A binder at this site has a mixed surface to satisfy: a stretch of beta sheet where greasy side chains lie among acids, histidines and a lysine. Covering the hydrophobic parts pays, but burying a charge without a partner costs. The target is Prp, a ribosomal processing cysteine protease from Bacillota, and the binder is a 116-residue nanobody.

Target sequence: MISVAITKRNNQYYSILFDGHAGYDDAGYDIVCSAVSVLVLNTINSIEKFTDDAMTTEFVEEDGHIFTTFPESLSEKSQVLLDAMLLGLEEIQKQYGDEYISLLYKEV

Starting nanobody: QVQLVESGGGLVRTGGSLRLSCAASGSTSDILSYKWYRQAPGLQREWIATIYLEGPPDYASSVEGRFTGSRENEETVYLYLNNLEPEDTAVYYCEVITFEEAKLYWGQGTQVTVSS

Modelled complex:
Amino acid sequence: MISVAITKRNNQYYSILFDGHAGYDDAGYDIVCSAVSVLVLNTINSIEKFTDDAMTTEFVEEDGHIFTTFPESLSEKSQVLLDAMLLGLEEIQKQYGDEYISLLYKEV
Amino acid sequence: QVQLVESGGGLVRTGGSLRLSCAASGSTSDILSYKWYRQAPGLQREWIATIYLEGPPDYASSVEGRFTGSRENEETVYLYLNNLEPEDTAVYYCEVITFEEAKLYWGQGTQVTVSS
């Protein structure tokens, strides 16, 4: 199962944690892992390319983790990009089921 | 901050069984999942199992059917190693990630040695 944890502070996106694992030999897991990781990475790259918003990203390739934080206010562009990312993640969860992807939301 | 202590390793014969444990302390309410890894001498670290807050564990194909993960509570997980082979000889590590800080925490590992 892939886990995506999303935190908000004062109704603003604060962090995204993608948590997977390498070496799980399951075709459904591989498909979902690839779809989720591309969607998360494309969103991060789009925020970096198209906005001046503050953002930090940490990658741990061996452990399959991506952690991104937004220490400051986000532009409307970034909020739309993150909302679009969530829409895509929710559709992936609907299609493949909770056994492949978990979405965790928390106000911090 | 989270501290992890693995235990339960030792020397067993081929076909033997062990129970490993991972005990977490500190800010444990923030733990997203527990993962088990192993590292044999001269090899890369290998993912073995993930134990979630809810739902069944995931296993690497190399150990599926022989190893069973379980959760005692939010702070303690087990890995049952059954039908051990010499190729299972490694240091076994527990890893957690916390979602508020996204910090990775590892224990020092517990040695498993399987003799013929």

Every structure here is predicted, and every verdict on binding is computed from those models rather than measured. Residues are numbered sequentially along each chain, not by an antibody scheme, and each variant is built on the running best and compared with it.

## Variant 1: position 102

Q: Ala102, in the binder's CDR3, rests against target Leu17 and Phe67. What does A102G do to binding?

A: It strengthens predicted binding and becomes the running best. The Gly102 backbone hydrogen-bonds to target His65, while binder Thr50 and Asp58 gain contacts with target His21. Shedding the methyl group probably lets the loop settle closer.

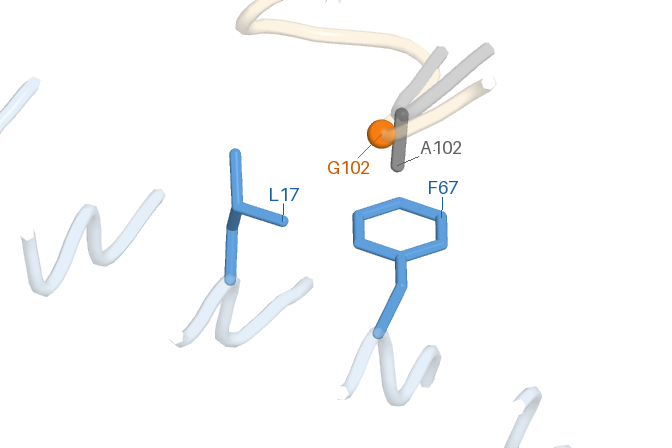
A102G beside target Leu17 and Phe67, with the old side chain gray, the new one orange and target residues blue. Dashes in these pictures mark polar contacts in a single prediction; only those that persist from model to model count as bonds in the text.

## Variant 2: positions 52, 58 and 97

Q: In CDR2, Tyr52 and Asp58 hydrogen-bond to the target's Met1 backbone, and Asp58 also contacts target His21 and Tyr24. CDR3's Ile97 lies on target Leu17 and Asp19. Will the target be bound less tightly after Y52N/D58G/I97L?

A: Yes, far less tightly by prediction, with no reliable pose. Losing both CDR2 anchors is a plausible cause, though no replacement is isolated.

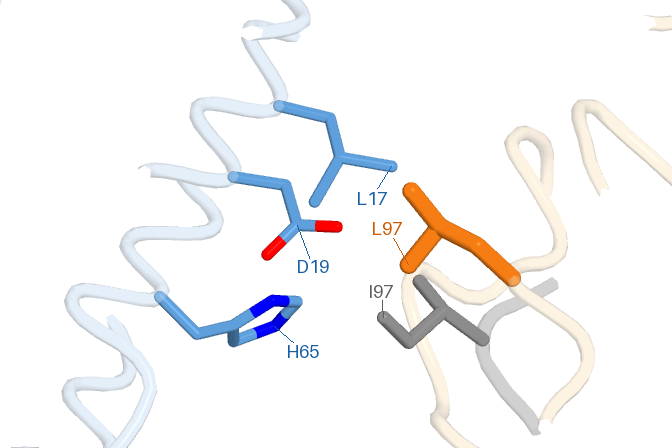
I97L with target Leu17, Asp19 and His65.

## Variant 3: positions 35, 95 and 97

Q: CDR1's Lys35 forms a salt bridge with target Asp19, CDR3's Glu95 sits near the like-charged target Asp63, and Ile97 covers target Leu17. Is K35S/E95V/I97N deleterious to binding?

A: Yes, severely in the model, which cannot place the binder with confidence. Any relief from repulsion may be outweighed by losing a salt bridge and a hydrophobic contact.

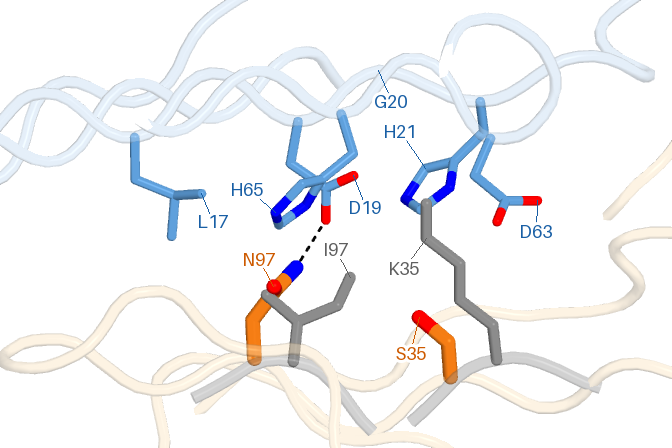
I97N and K35S near target Leu17, Asp19 and Asp63.

## Variant 4: position 102

Q: Gly102 meets target His65 through its backbone. What does G102L do to binding?

A: It sharply weakens predicted binding, and no convincing complex forms. Since glycine also beats alanine, there is probably little room for a side chain here.

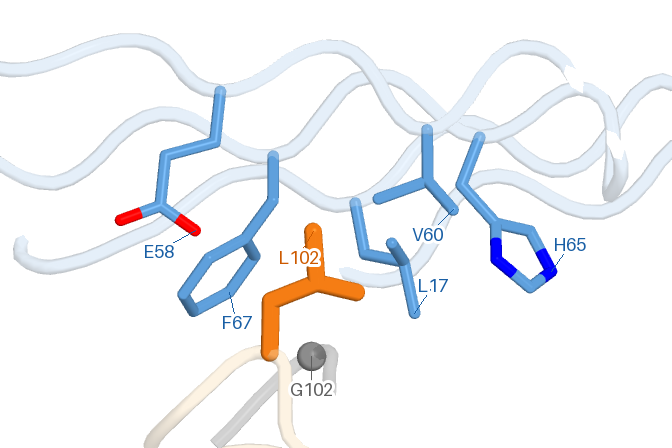
G102L among target Leu17, Glu58, His65 and Phe67.

## Variant 5: position 100

Q: CDR3's Glu100 pairs with target Lys106 and leans on target Val108. Will the target be bound less tightly after E100T?

A: No, about equally tightly in the prediction, and the running best stands. Thr100 only grazes target Phe67 and Val108, and binder Arg45 loses its salt bridges to target Glu62 and Asp63. These ion pairs appear dispensable.

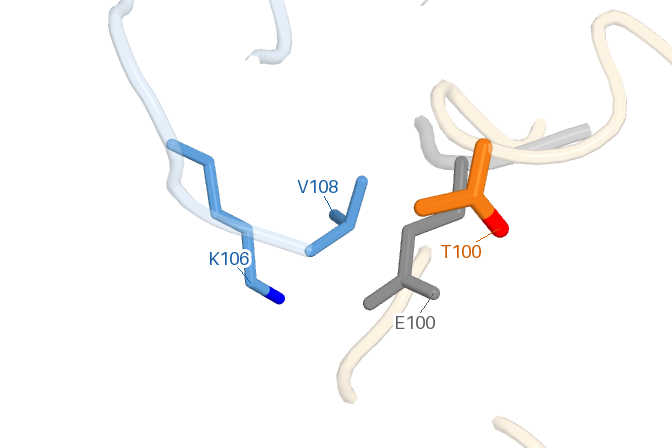
E100T beside target Lys106 and Val108.

## Variant 6: positions 52 and 95

Q: Tyr52 both covers and hydrogen-bonds to target Met1, while Glu95 faces target Asp63. Is Y52H/E95Y deleterious to binding?

A: Yes, it is predicted to be deleterious. His52 keeps the packing without the hydrogen bond, Tyr95 finds no lasting partner, and binder Thr50 and Asp58 lose hydrogen bonds to target His21. A looser CDR2 may be the reason.

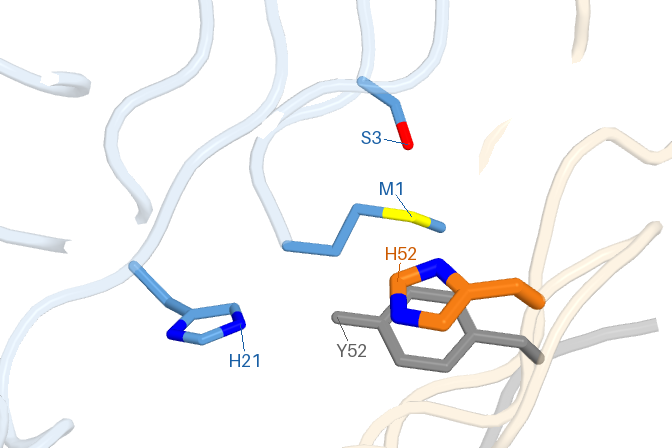
Y52H near target Met1, Ser3 and His21.

## Variant 7: position 50

Q: CDR2's Thr50 touches target His21 and hydrogen-bonds to it. What does T50H do to binding?

A: It weakens modelled binding. His50 still presses against that residue, but the hydrogen bond is gone, suggesting that a small hydroxyl fits better than a ring.

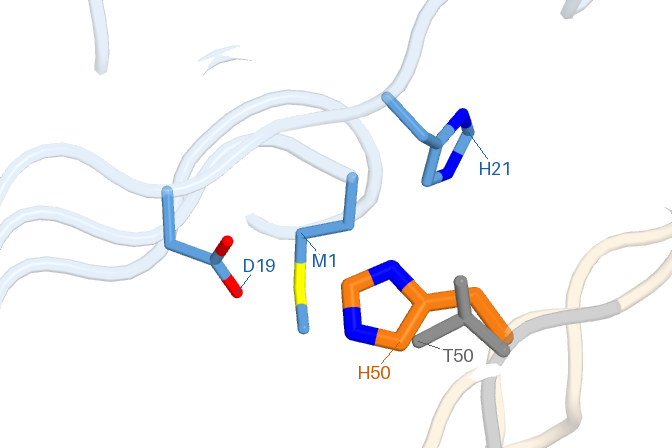
T50H with target Met1, Asp19 and His21.

## Variant 8: positions 52, 99 and 100

Q: Tyr52 holds target Met1, Glu100 pairs with target Lys106, and CDR3's Phe99 spreads over target Ala5, Thr7, Leu104 and Lys106. Will the target be bound less tightly after Y52V/F99Q/E100F?

A: Yes, the model expects a looser hold. Val52 lacks the hydrogen bond, and Gln99 reaches only target Ala5 and Lys106. Phe100 lies against target Thr7, Lys106 and Val108, apparently without making up the difference.

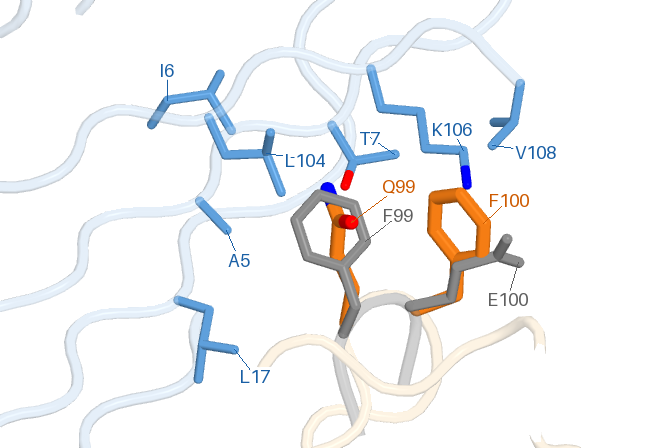
F99Q and E100F near target Ala5, Thr7, Leu104, Lys106 and Val108.

## Variant 9: positions 99 and 102

Q: Phe99 covers the patch around target Ala5, and Gly102 bonds to target His65. Is F99L/G102K deleterious to binding?

A: Yes, strongly by prediction, leaving no trustworthy pose. Given the result with leucine at 102, the long lysine is the likelier cause.

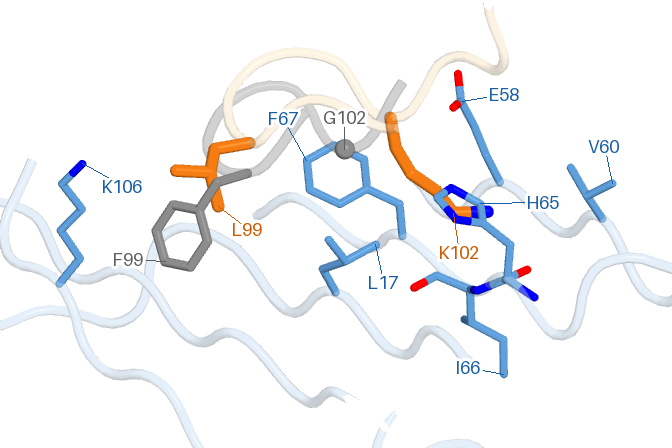
F99L and G102K laid onto the earlier design's pose, near target His65, Phe67 and Lys106.

## Variant 10: positions 52 and 102

Q: Tyr52 hydrogen-bonds to target Met1, and Gly102 to target His65. What does Y52F/G102R do to binding?

A: It greatly weakens computed binding, and the pose becomes uncertain. Arginine may crowd position 102, but the missing tyrosine hydroxyl could contribute too.

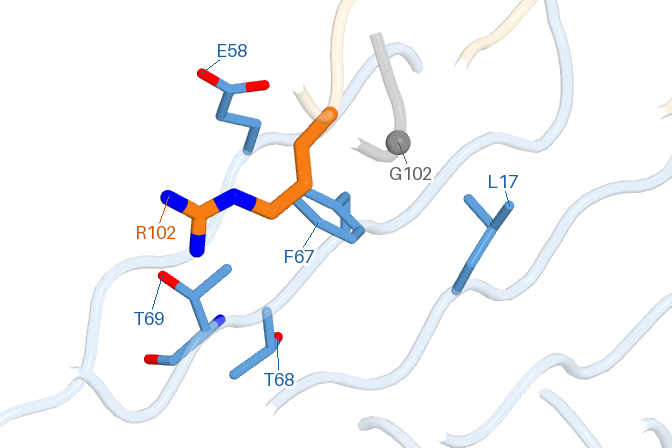
G102R laid onto the earlier design's pose, beside target Leu17, Glu58 and Phe67.

## Variant 11: positions 95, 100 and 102

Q: Glu95 lies near target Asp63, Glu100 pairs with target Lys106, and Gly102 bonds to target His65. Will the target be bound less tightly after E95P/E100Y/G102A?

A: Yes, less tightly in the model. Pro95 makes no stable contact, Tyr100 keeps only target Val108, and Ala102 trades the backbone bond for packing on target Glu58 and Phe67. Undoing the earlier glycine gain probably explains part of this.

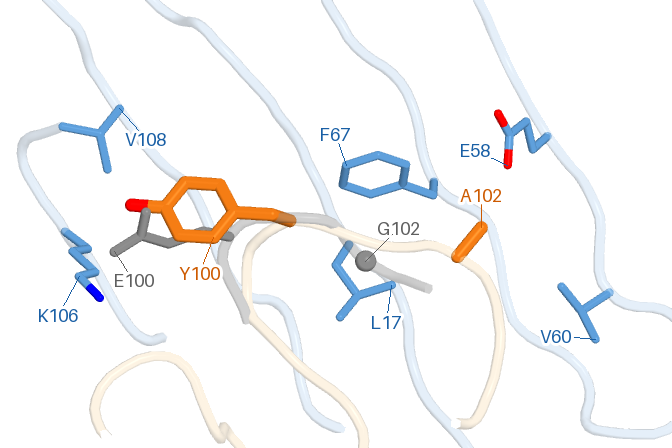
G102A and E100Y near target Glu58, Phe67, Lys106 and Val108.

## Variant 12: positions 29, 102 and 104

Q: CDR1's Ser29 has no regular partner, Gly102 bonds to target His65, and the binder's Leu104, in CDR3, rests on target Val60 and His65. Is S29D/G102A/L104F deleterious to binding?

A: Yes, heavily, and the prediction settles on no clear pose. Alanine at 102 has allowed a pose before, so the bulkier Phe104 or the added acid probably contributes.

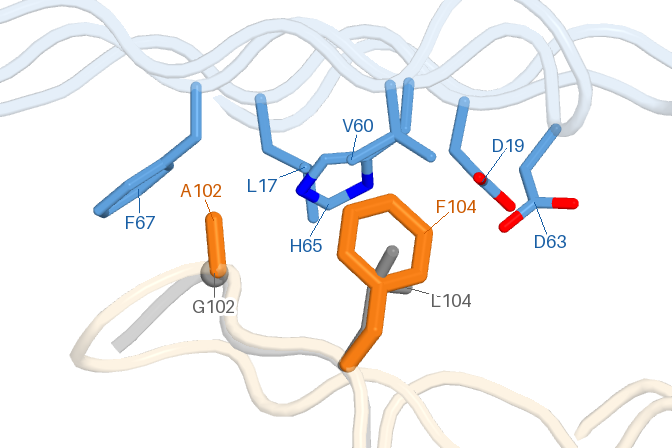
L104F and G102A laid onto the earlier design's pose, near target Val60, Asp63, His65 and Phe67.

## Variant 13: positions 58, 99 and 101

Q: Asp58 contacts target Met1, His21 and Tyr24, Phe99 covers target Ala5 and Leu104, and CDR3's Glu101 just brushes target Phe67. What does D58L/F99E/E101F do to binding?

A: It weakens predicted binding drastically, with no dependable placement. Leucine cannot make aspartate's side-chain hydrogen bonds, and Glu99 would put charge on a greasy patch; either could be responsible.

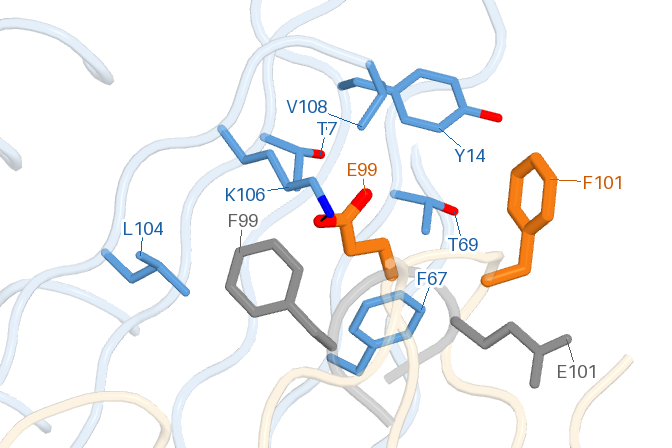
F99E and E101F near target Thr7, Phe67, Leu104 and Lys106.

## Variant 14: positions 97, 99 and 104

Q: Ile97 sits on target Leu17 and Asp19, Phe99 on the patch around target Ala5, and binder Leu104 on target Val60 and His65. Will the target be bound less tightly after I97L/F99I/L104R?

A: No, more tightly by prediction, and this becomes the running best. Leu97 keeps the same partners, Ile99 touches only target Lys106, and Arg104 forms a salt bridge with target Asp63, which binder Tyr37 and Arg45 release. The new ion pair is an appealing explanation, but the three replacements share the credit.

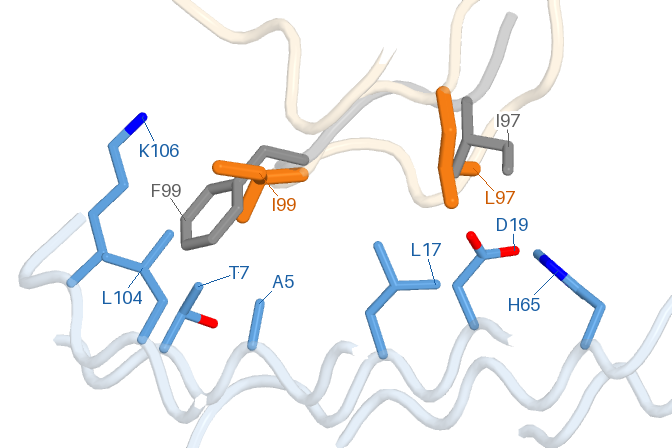
F99I and I97L near target Ala5, Leu17, Asp19 and Lys106.

## Variant 15: positions 30, 58 and 102

Q: CDR1's Asp30 now pairs with target Lys106, Asp58 bonds to target Met1, and Gly102 skims target Leu17, Glu58, His65 and Phe67. Is D30E/D58S/G102D deleterious to binding?

A: Yes, markedly in the model, which finds no credible pose. Asp102 would add bulk and negative charge near target Glu58, although the other replacements may also hurt.

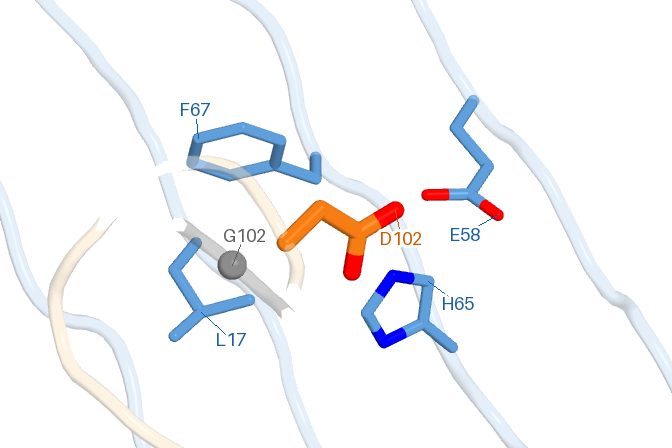
G102D laid onto the earlier design's pose, among target Leu17, Glu58, His65 and Phe67.

## Variant 16: positions 58 and 99

Q: Asp58 bonds to the target's Met1 backbone, and Ile99 leans on target Lys106. What does D58L/I99N do to binding?

A: It weakens expected binding severely, leaving the pose unresolved. A polar anchor turns greasy and a greasy contact turns polar, so both may be mismatched.

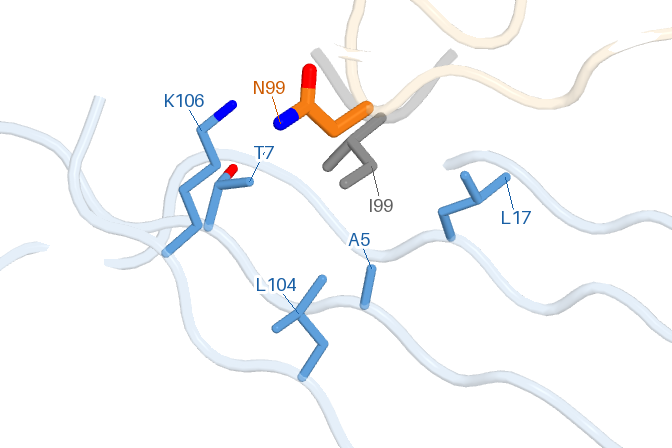
I99N laid onto the earlier design's pose, near target Ala5, Leu104 and Lys106.

## Variant 17: positions 53 and 54

Q: CDR2's Leu53 and Glu54 make no consistent contact with the target. Will it be bound less tightly after L53R/E54Q?

A: No, predicted binding tightens, giving a new running best. Arg53 reaches target Leu104, and Gln54 grazes target Met1. Binder Leu32 also gains target Leu17, and Asp58 regains target Tyr24. Arginine's long chain may extend the interface, though neither replacement is tested alone.

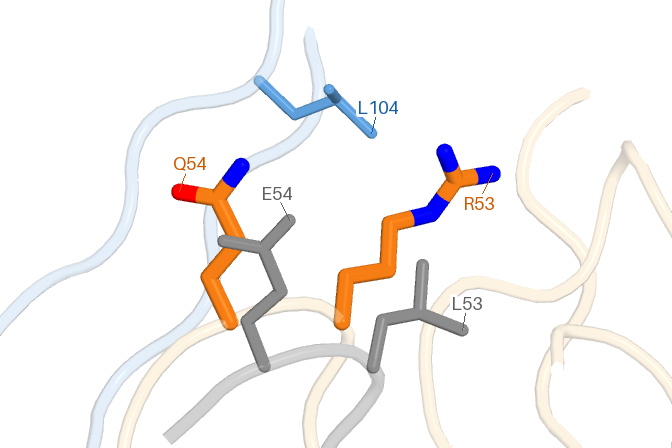
L53R and E54Q with target Leu104.

## Variant 18: position 52

Q: Tyr52 still lies against target Met1 and bonds to its backbone. Is Y52E deleterious to binding?

A: Yes, the model finds it deleterious. Glu52 still touches that methionine but hydrogen-bonds to target Ser3 instead. The new bond seems a poor exchange for the ring and its backbone contact.

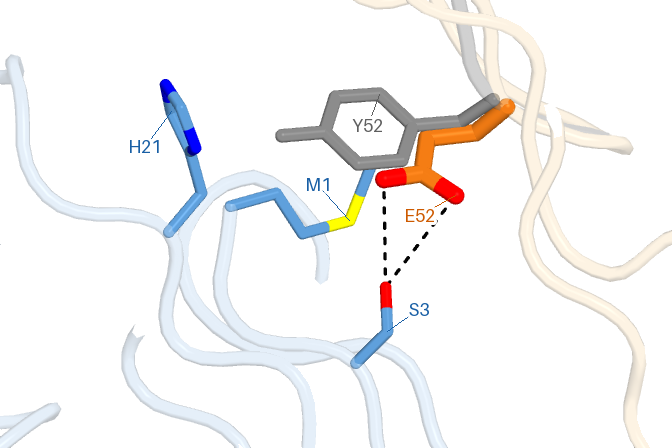
Y52E near target Met1, Ser3 and His21.

## What the target wants

The overall best is variant 17, carrying L53R/E54Q/I97L/F99I/A102G/L104R. It is predicted to bind far better than the starting design, with a confidently modelled interface.

Final nanobody: QVQLVESGGGLVRTGGSLRLSCAASGSTSDILSYKWYRQAPGLQREWIATIYRQGPPDYASSVEGRFTGSRENEETVYLYLNNLEPEDTAVYYCEVLTIEEGKRYWGQGTQVTVSS

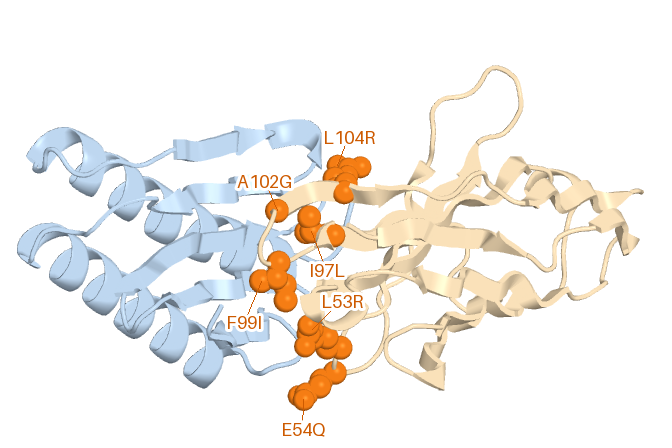
The whole final complex, with the target pale blue, the binder pale orange and side chains that differ from the start as orange spheres.

The predictions favor hydrophobic cover for the target's sheet. Binder Leu32 and Leu97 lie on target Leu17, and in the final model Ile99 lies on target Ala5 and Leu104, with Arg53 also reaching that leucine. Opposite charges flank this cover: binder Lys35 pairs with target Asp19, Arg104 with target Asp63, and Asp30 with target Lys106. Binder position 100 is more forgiving, accepting threonine.

Around the target's N-terminus, the models favor well-placed hydrogen bonds and aromatic packing: binder Tyr52 and Asp58 at target Met1, Thr50 rather than histidine near target His21, and framework Trp47 against target His21 and Tyr24.

The clearest things to avoid are bulk at binder position 102, where glycine does best, and replacing Tyr52 or Thr50. Variants that remove Lys35 or Asp58, or put polar side chains at 97 or 99, also fare poorly in the predictions, but always alongside other replacements, so those warnings are less certain.